Engineer: The target is an HPt domain-containing protein from unclassified Bacteroidota, possibly just one domain of it, and the binder is a nanobody, numbered sequentially.

Target: MSTQEPKPYNLKKLSGFLGDDPQQVVEMIGLFLETIPPELVLLKENAARGCFDEVATIAHRIKPSLDVFDLQQAMKVIRTLELFSKDGATQREVPALVEELTVTLQYALKIMADELRH

Starting nanobody: QVQLQESGGGLVQAGGSLRLSCTYSGQTVSIYMMGWFRQAPGKERETVATIFLFIDFTQYADAVKGRFTISRDNAKDTVYLEMNSLKPEDTAVYYCASLTTDDDEPAEINWGQGTQVTVSS

Here is the predicted structure of the unmutated complex.
Amino acid sequence: MSTQEPKPYNLKKLSGFLGDDPQQVVEMIGLFLETIPPELVLLKENAARGCFDEVATIAHRIKPSLDVFDLQQAMKVIRTLELFSKDGATQREVPALVEELTVTLQYALKIMADELRH
Amino acid sequence: QVQLQESGGGLVQAGGSLRLSCTYSGQTVSIYMMGWFRQAPGKERETVATIFLFIDFTQYADAVKGRFTISRDNAKDTVYLEMNSLKPEDTAVYYCASLTTDDDEPAEINWGQGTQVTVSS
């Protein structure tokens, strides 16, 4: 059987820990949807100001949430973002990586929010 | 690597109370959530209570709501399970577990060795 385009996230790791209780998983999705957008705003602001140490700090801080929701595309981008923010030779690429991360996460957040209304 | 050590189990009469402790050590900056789980003989392990460490957000299984409280003492790297109004059906081995994430490794669950709680009639 061919698969539909895969979702940008999955809940296997979280459900395995929370015990397959749909309400507890829903609460953690809600918390994710509430907490990630402000972090993206901080990333954009610090990248625009050239505060690349702070970009790396923010990327490191939110990466665990992306891993737990198995957001693999966002994980690839954020790992590159953190690495490039720490190296002067690559810092000029940081604003573009922040935009890529923002687009990737906004898409995932929309899908997660739409499914939460179910 | 995260190491977890449970303590505080024992024998208690129905209606009694116990406090379980779980001390965590090692690479504790990678811990996303902590939780208490239990397994009674012949049954599958089940989630009892969890805590999201970033903001201490807690969740409970329906069977223990109002009787059990999960909490954390960050200064002591310890998570607690306060168990009140204990019932014989709470008898189980209780496990502490962590959901950890790492830059170079996928998120995983790390388990303690467990502590026995026995509630007599």
């Amino acid at each position: 059987m061919s698969t539909q385009e895969p979702k940008p996230y999955n809940l296997k790791k979280l459900s395995g820990f929370l015990g397959d209780d749909p309400q507890q998983v829903v609460e953690m999705i809600g918390l994710f949807l509430e907490t990630i957008p402000p972090e993206l705003v901080l990333l954009k602001e610090n990248a625009a100001r050239g505060c690349f140490d702070e970009v790396a700090t923010i990327a490191h801080r939110i990466k665990p949430s992306l891993d737990v929701f198995d957001l693999q595309q966002a994980m690839k981008v954020i790992r590159t973002l953190e690495l490039f923010s720490k190296d002067g030779a690559t810092q000029r690429e940081v604003p573009a990586l922040v935009e890529e991360l923002t687009v990737t996460l906004q898409y995932a957040l929309k899908i997660m929010a739409d499914e939460l209304r179910h | 690597q995260v190491q977890l050590q449970e303590s505080g189990g024992g024998l208690v009469q129905a209606g009694g109370s116990l406090r379980l402790s779980c001390t965590y050590s090692g690479q504790t900056v990678s811990i996303y959530m902590m939780g208490w789980f239990r397994q009674a003989p012949g049954k599958e392990r089940e989630t009892v209570a969890t805590i999201f460490l970033f903001i201490d957000f807690t969740q409970y299984a329906d069977a223990v709501k109002g009787r059990f409280t999960i909490s954390r003492d960050n200064a002591k790297d310890t998570v607690y399970l306060e168990m009140n109004s204990l019932k014989p059906e709470d008898t189980a081995v209780y496990y502490c577990a962590s959901l950890t994430t790492d830059d170079d490794e996928p998120a995983e669950i790390n388990w303690g060795q467990g502590t026995q709680v026995t509630v007599s009639s």

What is the site like?

Analyst: It is mostly helical, with hydrophobic target residues F17, L18, M28, L31, P64 and V68 alongside charged K13, E27, K63 and D67. All structures and outcomes here are predictions, not measurements.

Engineer: Take T101S+A107V in the nanobody's CDR3. T101 rests on target P64 and D67, and A107 on K13, D67 and V68.

Analyst: The pair is predicted to be neutral, so the start remains the baseline. S101 hydrogen-bonds to D67, while V107's backbone bond goes to K13 instead of D67. Lost packing elsewhere may offset any gain.

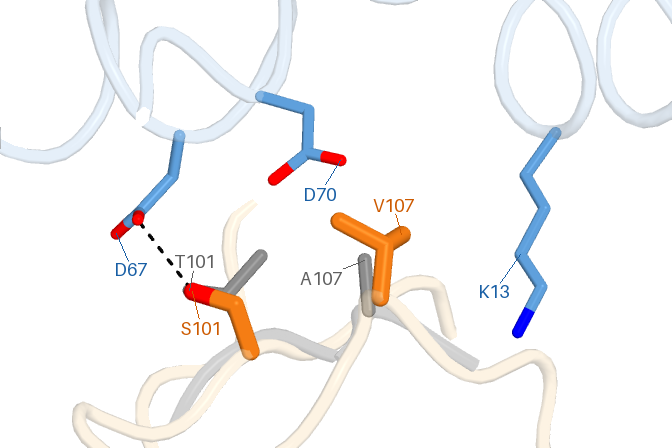
A107V and T101S near target K13, D67 and D70, with the old binder overlaid on the new pose, old side chains gray, new ones orange and target residues blue. In every panel, a dashed line is a polar contact in that particular model; the description keeps to bonds found in a majority of the models.

Engineer: What about I55R+T101S? I55, in CDR2, lies against target L31.

Analyst: That ranks far better and becomes the baseline. R55 reaches target T35, and S101 again bonds to D67. Arginine's long, polar-tipped side chain may suit this edge of the hydrophobic patch, though its effect isn't isolated.

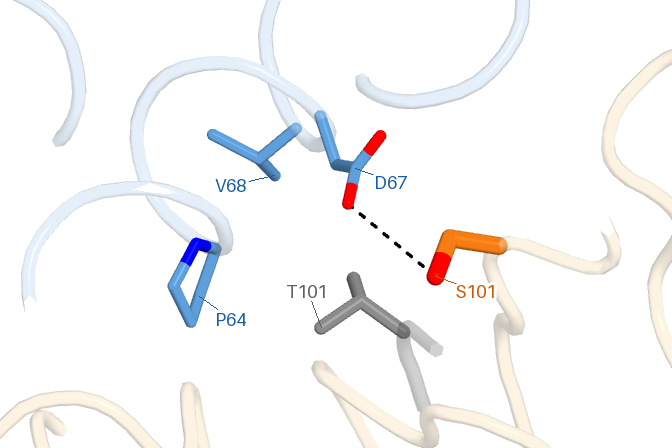
T101S with target P64, D67 and V68.

Engineer: And F52L+F54Q+T100I? F52 covers target M28, L31, P64, S65 and V68, F54 touches T35, and T100 has no stable contact.

Analyst: The predicted effect is positive, and all three carry forward. L52 and Q54 only graze the target, and I100 stays clear. Removing two bulky rings may let neighbors settle: binder Y32 regains M28 and S65, and R55 hydrogen-bonds to T35.

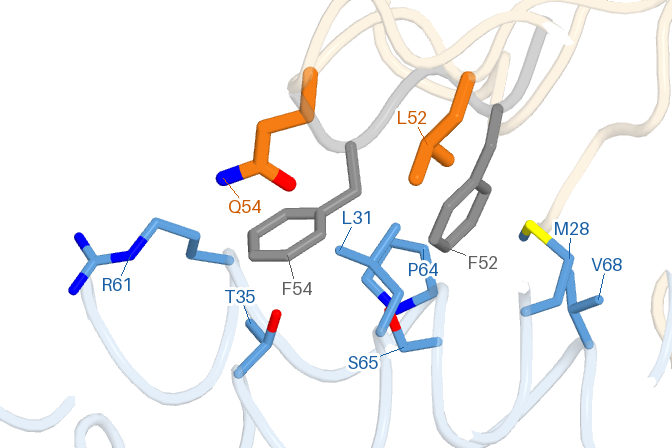
F52L and F54Q with target M28, L31, T35, R61 and P64.

Engineer: How does G35N+L99M+I109P fare? G35 skims target F17, I109 presses on it, and L99 contacts K13, F17 and V68.

Analyst: It falls far behind in the prediction. N35 bonds to F17's backbone, but binder T47 loses its own bond there, and M99 drops V68. A side chain replacing glycine may crowd F17, and proline may strain CDR3.

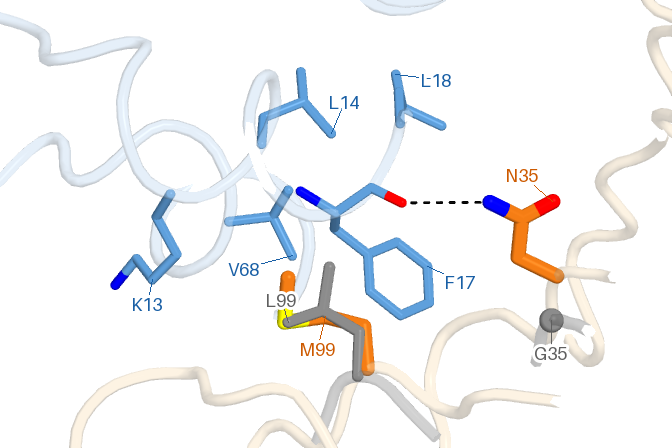
L99M and G35N with target K13, F17 and V68.

Engineer: Consider Q54D+S101T+D102P. Q54 brushes target R61, S101 bonds to D67, and D102 grazes D67.

Analyst: It ranks about level, leaving the baseline unchanged. D54 has no lasting contact, P102 remains peripheral, and T101 keeps its packing without the hydrogen bond. That bond is apparently dispensable here.

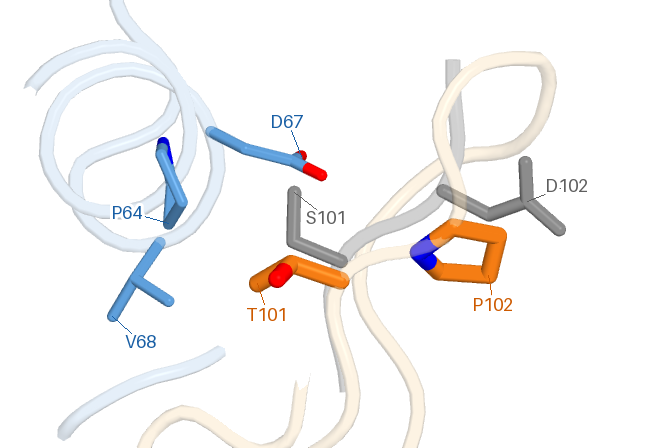
S101T and D102P with target P64, D67 and V68.

Engineer: And Q54D+S101T+E105K? E105 only skims target D67.

Analyst: This combination ranks worse. K105 forms no salt bridge with D67, and the binder's R55 and A107 lose hydrogen bonds to T35 and K13. The difference from the previous design points to adding K105 or omitting P102.

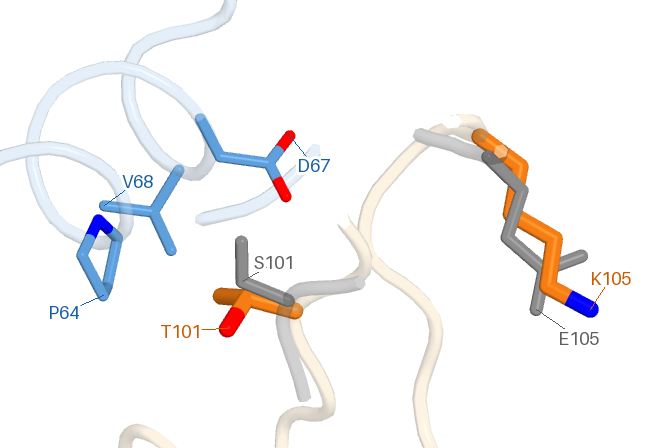
S101T and E105K with target P64, D67 and V68.

Engineer: What of A97T+S98Y+A107I? A97 and S98 graze target F17, while A107 sits on D67 and V68, its backbone bonding to K13 and D67.

Analyst: It is expected to reduce affinity sharply. I107 packs but loses both bonds, and Y98 adds little. T97 meets F17 as binder F37 loses it, suggesting crowding.

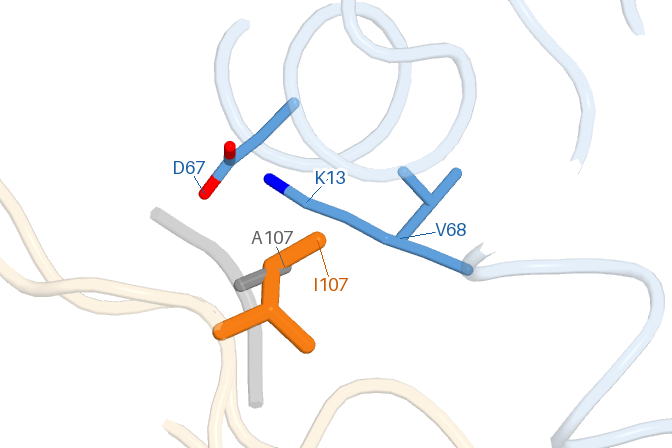
A107I with target K13, D67 and V68.

Engineer: Take R55Y+L99H. R55 contacts target L31 and T35, and L99 contacts K13, F17 and V68.

Analyst: The pair is predicted to be strongly deleterious. No reliable binding arrangement emerges, so contacts can't explain it. Polar histidine may be a poor match for F17 and V68.

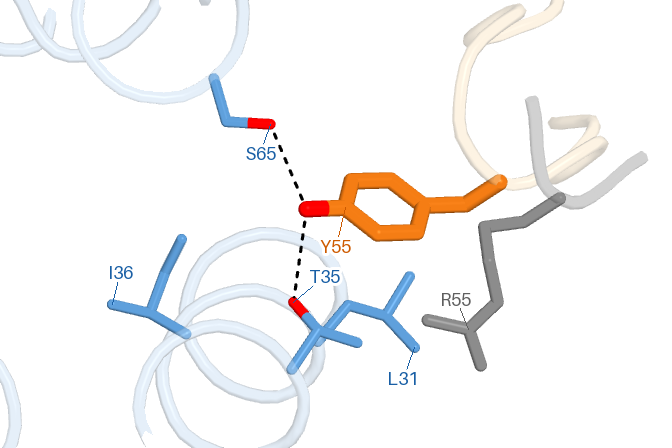
R55Y with target L31, T35, I36 and S65.

Engineer: How about Y32L+L52E+A97I? Y32, in CDR1, spans target M28, P64, S65 and V68. L52 brushes M28 and L31, and A97 brushes F17.

Analyst: The predicted effect is strongly negative. L32 keeps only P64 and V68, and E52 puts a charge against hydrophobic M28, which is probably costly. A larger residue at 97 again meets F17 while binder F37 loses it.

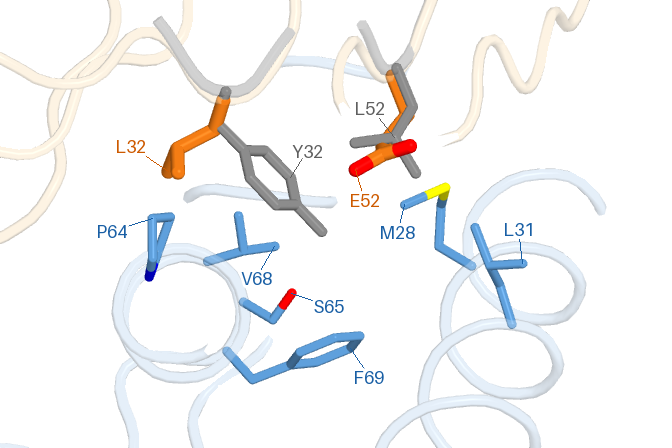
Y32L and L52E with target M28, L31, P64 and V68.

Engineer: What if we revert with I100T+S101T? I100 has no stable contact, while S101 touches target P64 and bonds to D67.

Analyst: That comes out behind in the prediction. T101 retains only packing on D67, and framework T47 loses its hold on target F17, L18 and G19. Since T101 was tolerated in another combination, I100 may support the loop indirectly.

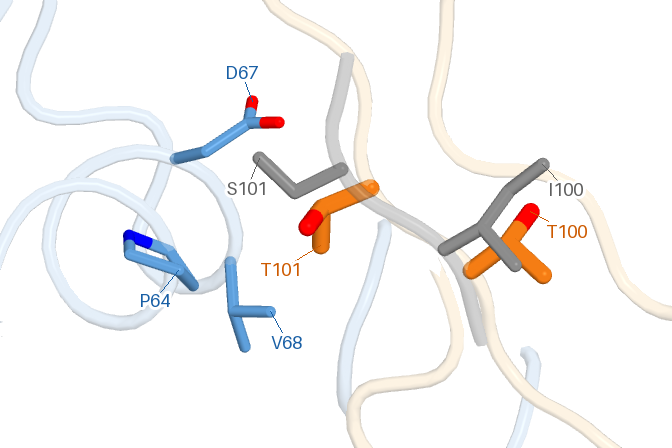
S101T and I100T with target P64, D67 and V68.

Engineer: And S101N+D102H+D103Q? S101 and D102 adjoin target D67, and D103 forms a salt bridge with K63 and a backbone bond to R79.

Analyst: It ranks far worse. N101 still bonds to D67 and H102 stays marginal, but uncharged Q103 loses both interactions. The missing salt bridge is a plausible cause.

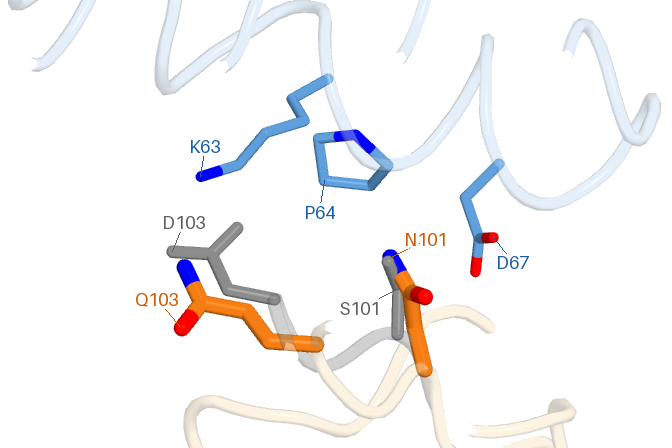
S101N and D103Q with target K63, P64 and D67.

Engineer: Consider M33L+R55A+S101T. M33 lies on target F17 and M28, R55 on L31 and T35, and S101 on P64 and D67.

Analyst: A large drop in affinity is expected. L33 keeps both partners, but A55 has no steady contact, T101 only packs on D67, and binder A107 loses its backbone bonds. Alanine is probably too short to replace arginine.

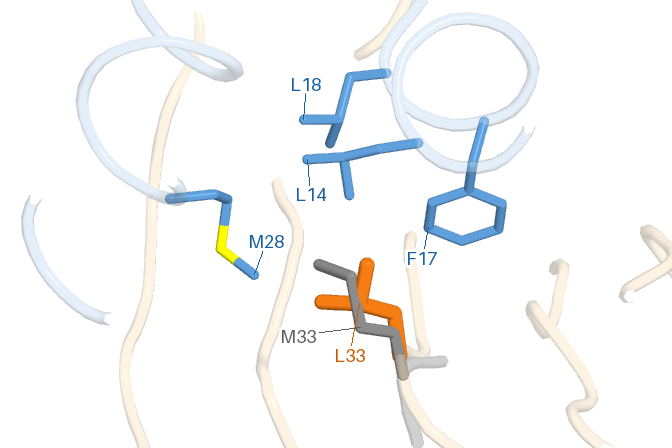
M33L with target L14, F17, L18 and M28.

Engineer: What about L99V+D103E+E108Y? L99 touches target K13, F17 and V68, D103 pairs with K63, and E108 skims K13.

Analyst: The predicted effect is neutral, so the baseline stands. V99 keeps only F17, Y108 stays marginal, and E103 preserves the salt bridge. Charge seems to matter more than length at 103.

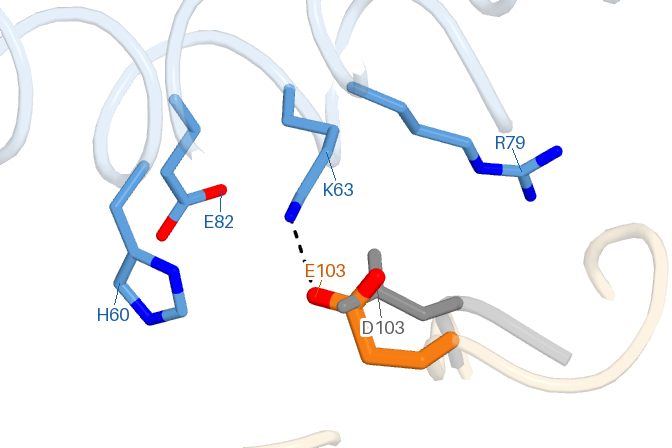
D103E with target H60, K63, R79 and E82.

Engineer: And L52N+R55L? L52 grazes target M28 and L31, while R55 rests on L31 and bonds to T35.

Analyst: The prediction puts it far behind. N52 only brushes M28, and L55 keeps L31 but cannot hydrogen-bond to T35. Hydrophobic contact at 55 may be insufficient, or polar asparagine may suit its nonpolar surroundings poorly.

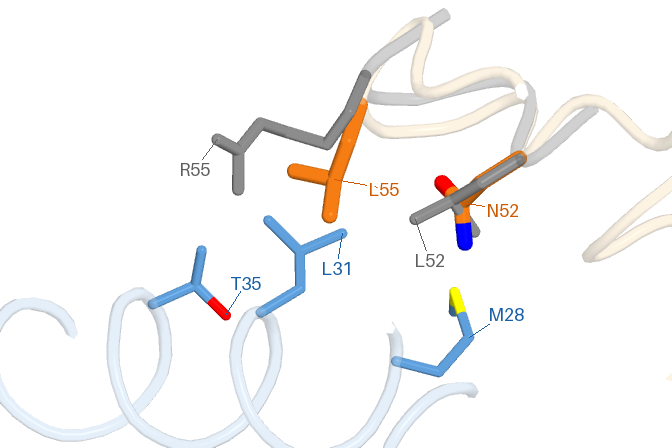
R55L and L52N with target M28, L31 and T35.

Engineer: Take Y32L+Q54D+P106R. Y32 covers target M28, P64, S65 and V68, Q54 skims R61, and P106 skims K13 and D67.

Analyst: This is predicted to be markedly deleterious. L32 again loses M28 and S65, while D54 and R106 hardly engage. Binder D103 also loses its salt bridge, perhaps because removing proline loosens CDR3.

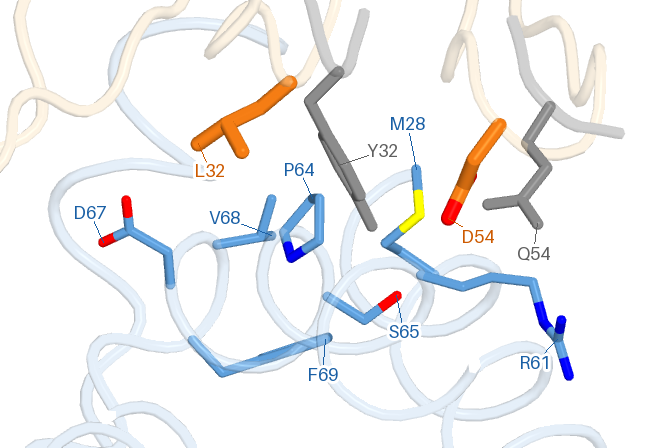
Y32L and Q54D with target M28, R61, P64 and S65.

Engineer: How does V29S+L99I+D102S+A107V fare? V29 has no stable contact, L99 touches target K13, F17 and V68, D102 grazes D67, and A107 meets all of those except F17.

Analyst: It is expected to enhance affinity and becomes the baseline. I99 holds F17 and V68, V107 packs on K13, D67 and V68, and binder M33 gains L14. S29 stays clear and S102 is peripheral. The branched side chains may fit more snugly, but no single mutation can be credited.

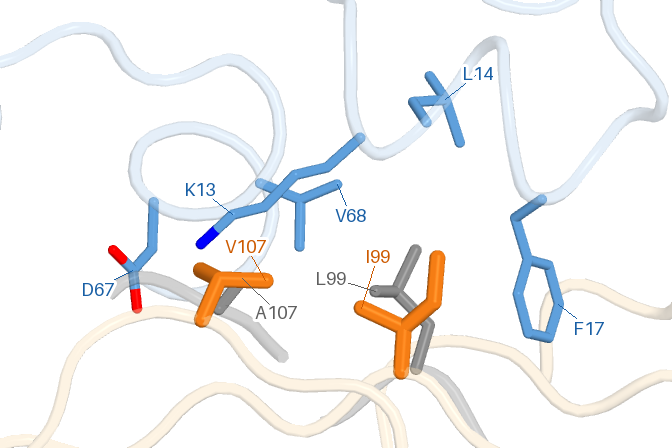
A107V and L99I with target K13, F17, D67 and V68.

Engineer: Which design is best overall?

Analyst: That one, carrying V29S+F52L+F54Q+I55R+L99I+T100I+T101S+D102S+A107V. It ranks far above the start, with a confidently predicted interface.

Final nanobody: QVQLQESGGGLVQAGGSLRLSCTYSGQTSSIYMMGWFRQAPGKERETVATILLQRDFTQYADAVKGRFTISRDNAKDTVYLEMNSLKPEDTAVYYCASIISSDDEPVEINWGQGTQVTVSS

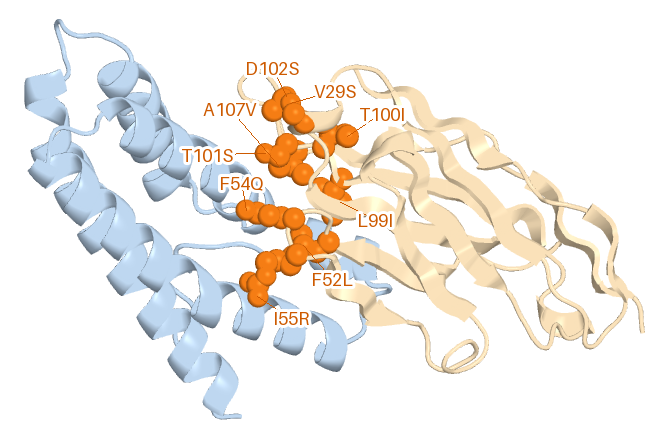
The final complex, target pale blue and binder pale orange, with side chains that differ from the start as orange spheres.

Engineer: So what does this target want from a binder?

Analyst: The predictions favor a largely hydrophobic surround for target F17, from binder M33, F37, T50, A97, I99 and I109, with Y32 and F57 extending across M28, P64, V68 and L31. Binder T47, Q59 and Y60 supply hydrogen bonds. They also favor arginine at binder position 55, although its T35 bond is absent from the final model, an acid at 103 for target K63, serine at 101 by D67, and a compact residue at 107.

Designs rank worse when they add bulk at binder positions 35 or 97, shrink Y32, put polar residues at 52 or 99, replace R55, or neutralize 103. Those mutations all come in combinations, so each caution is an inference.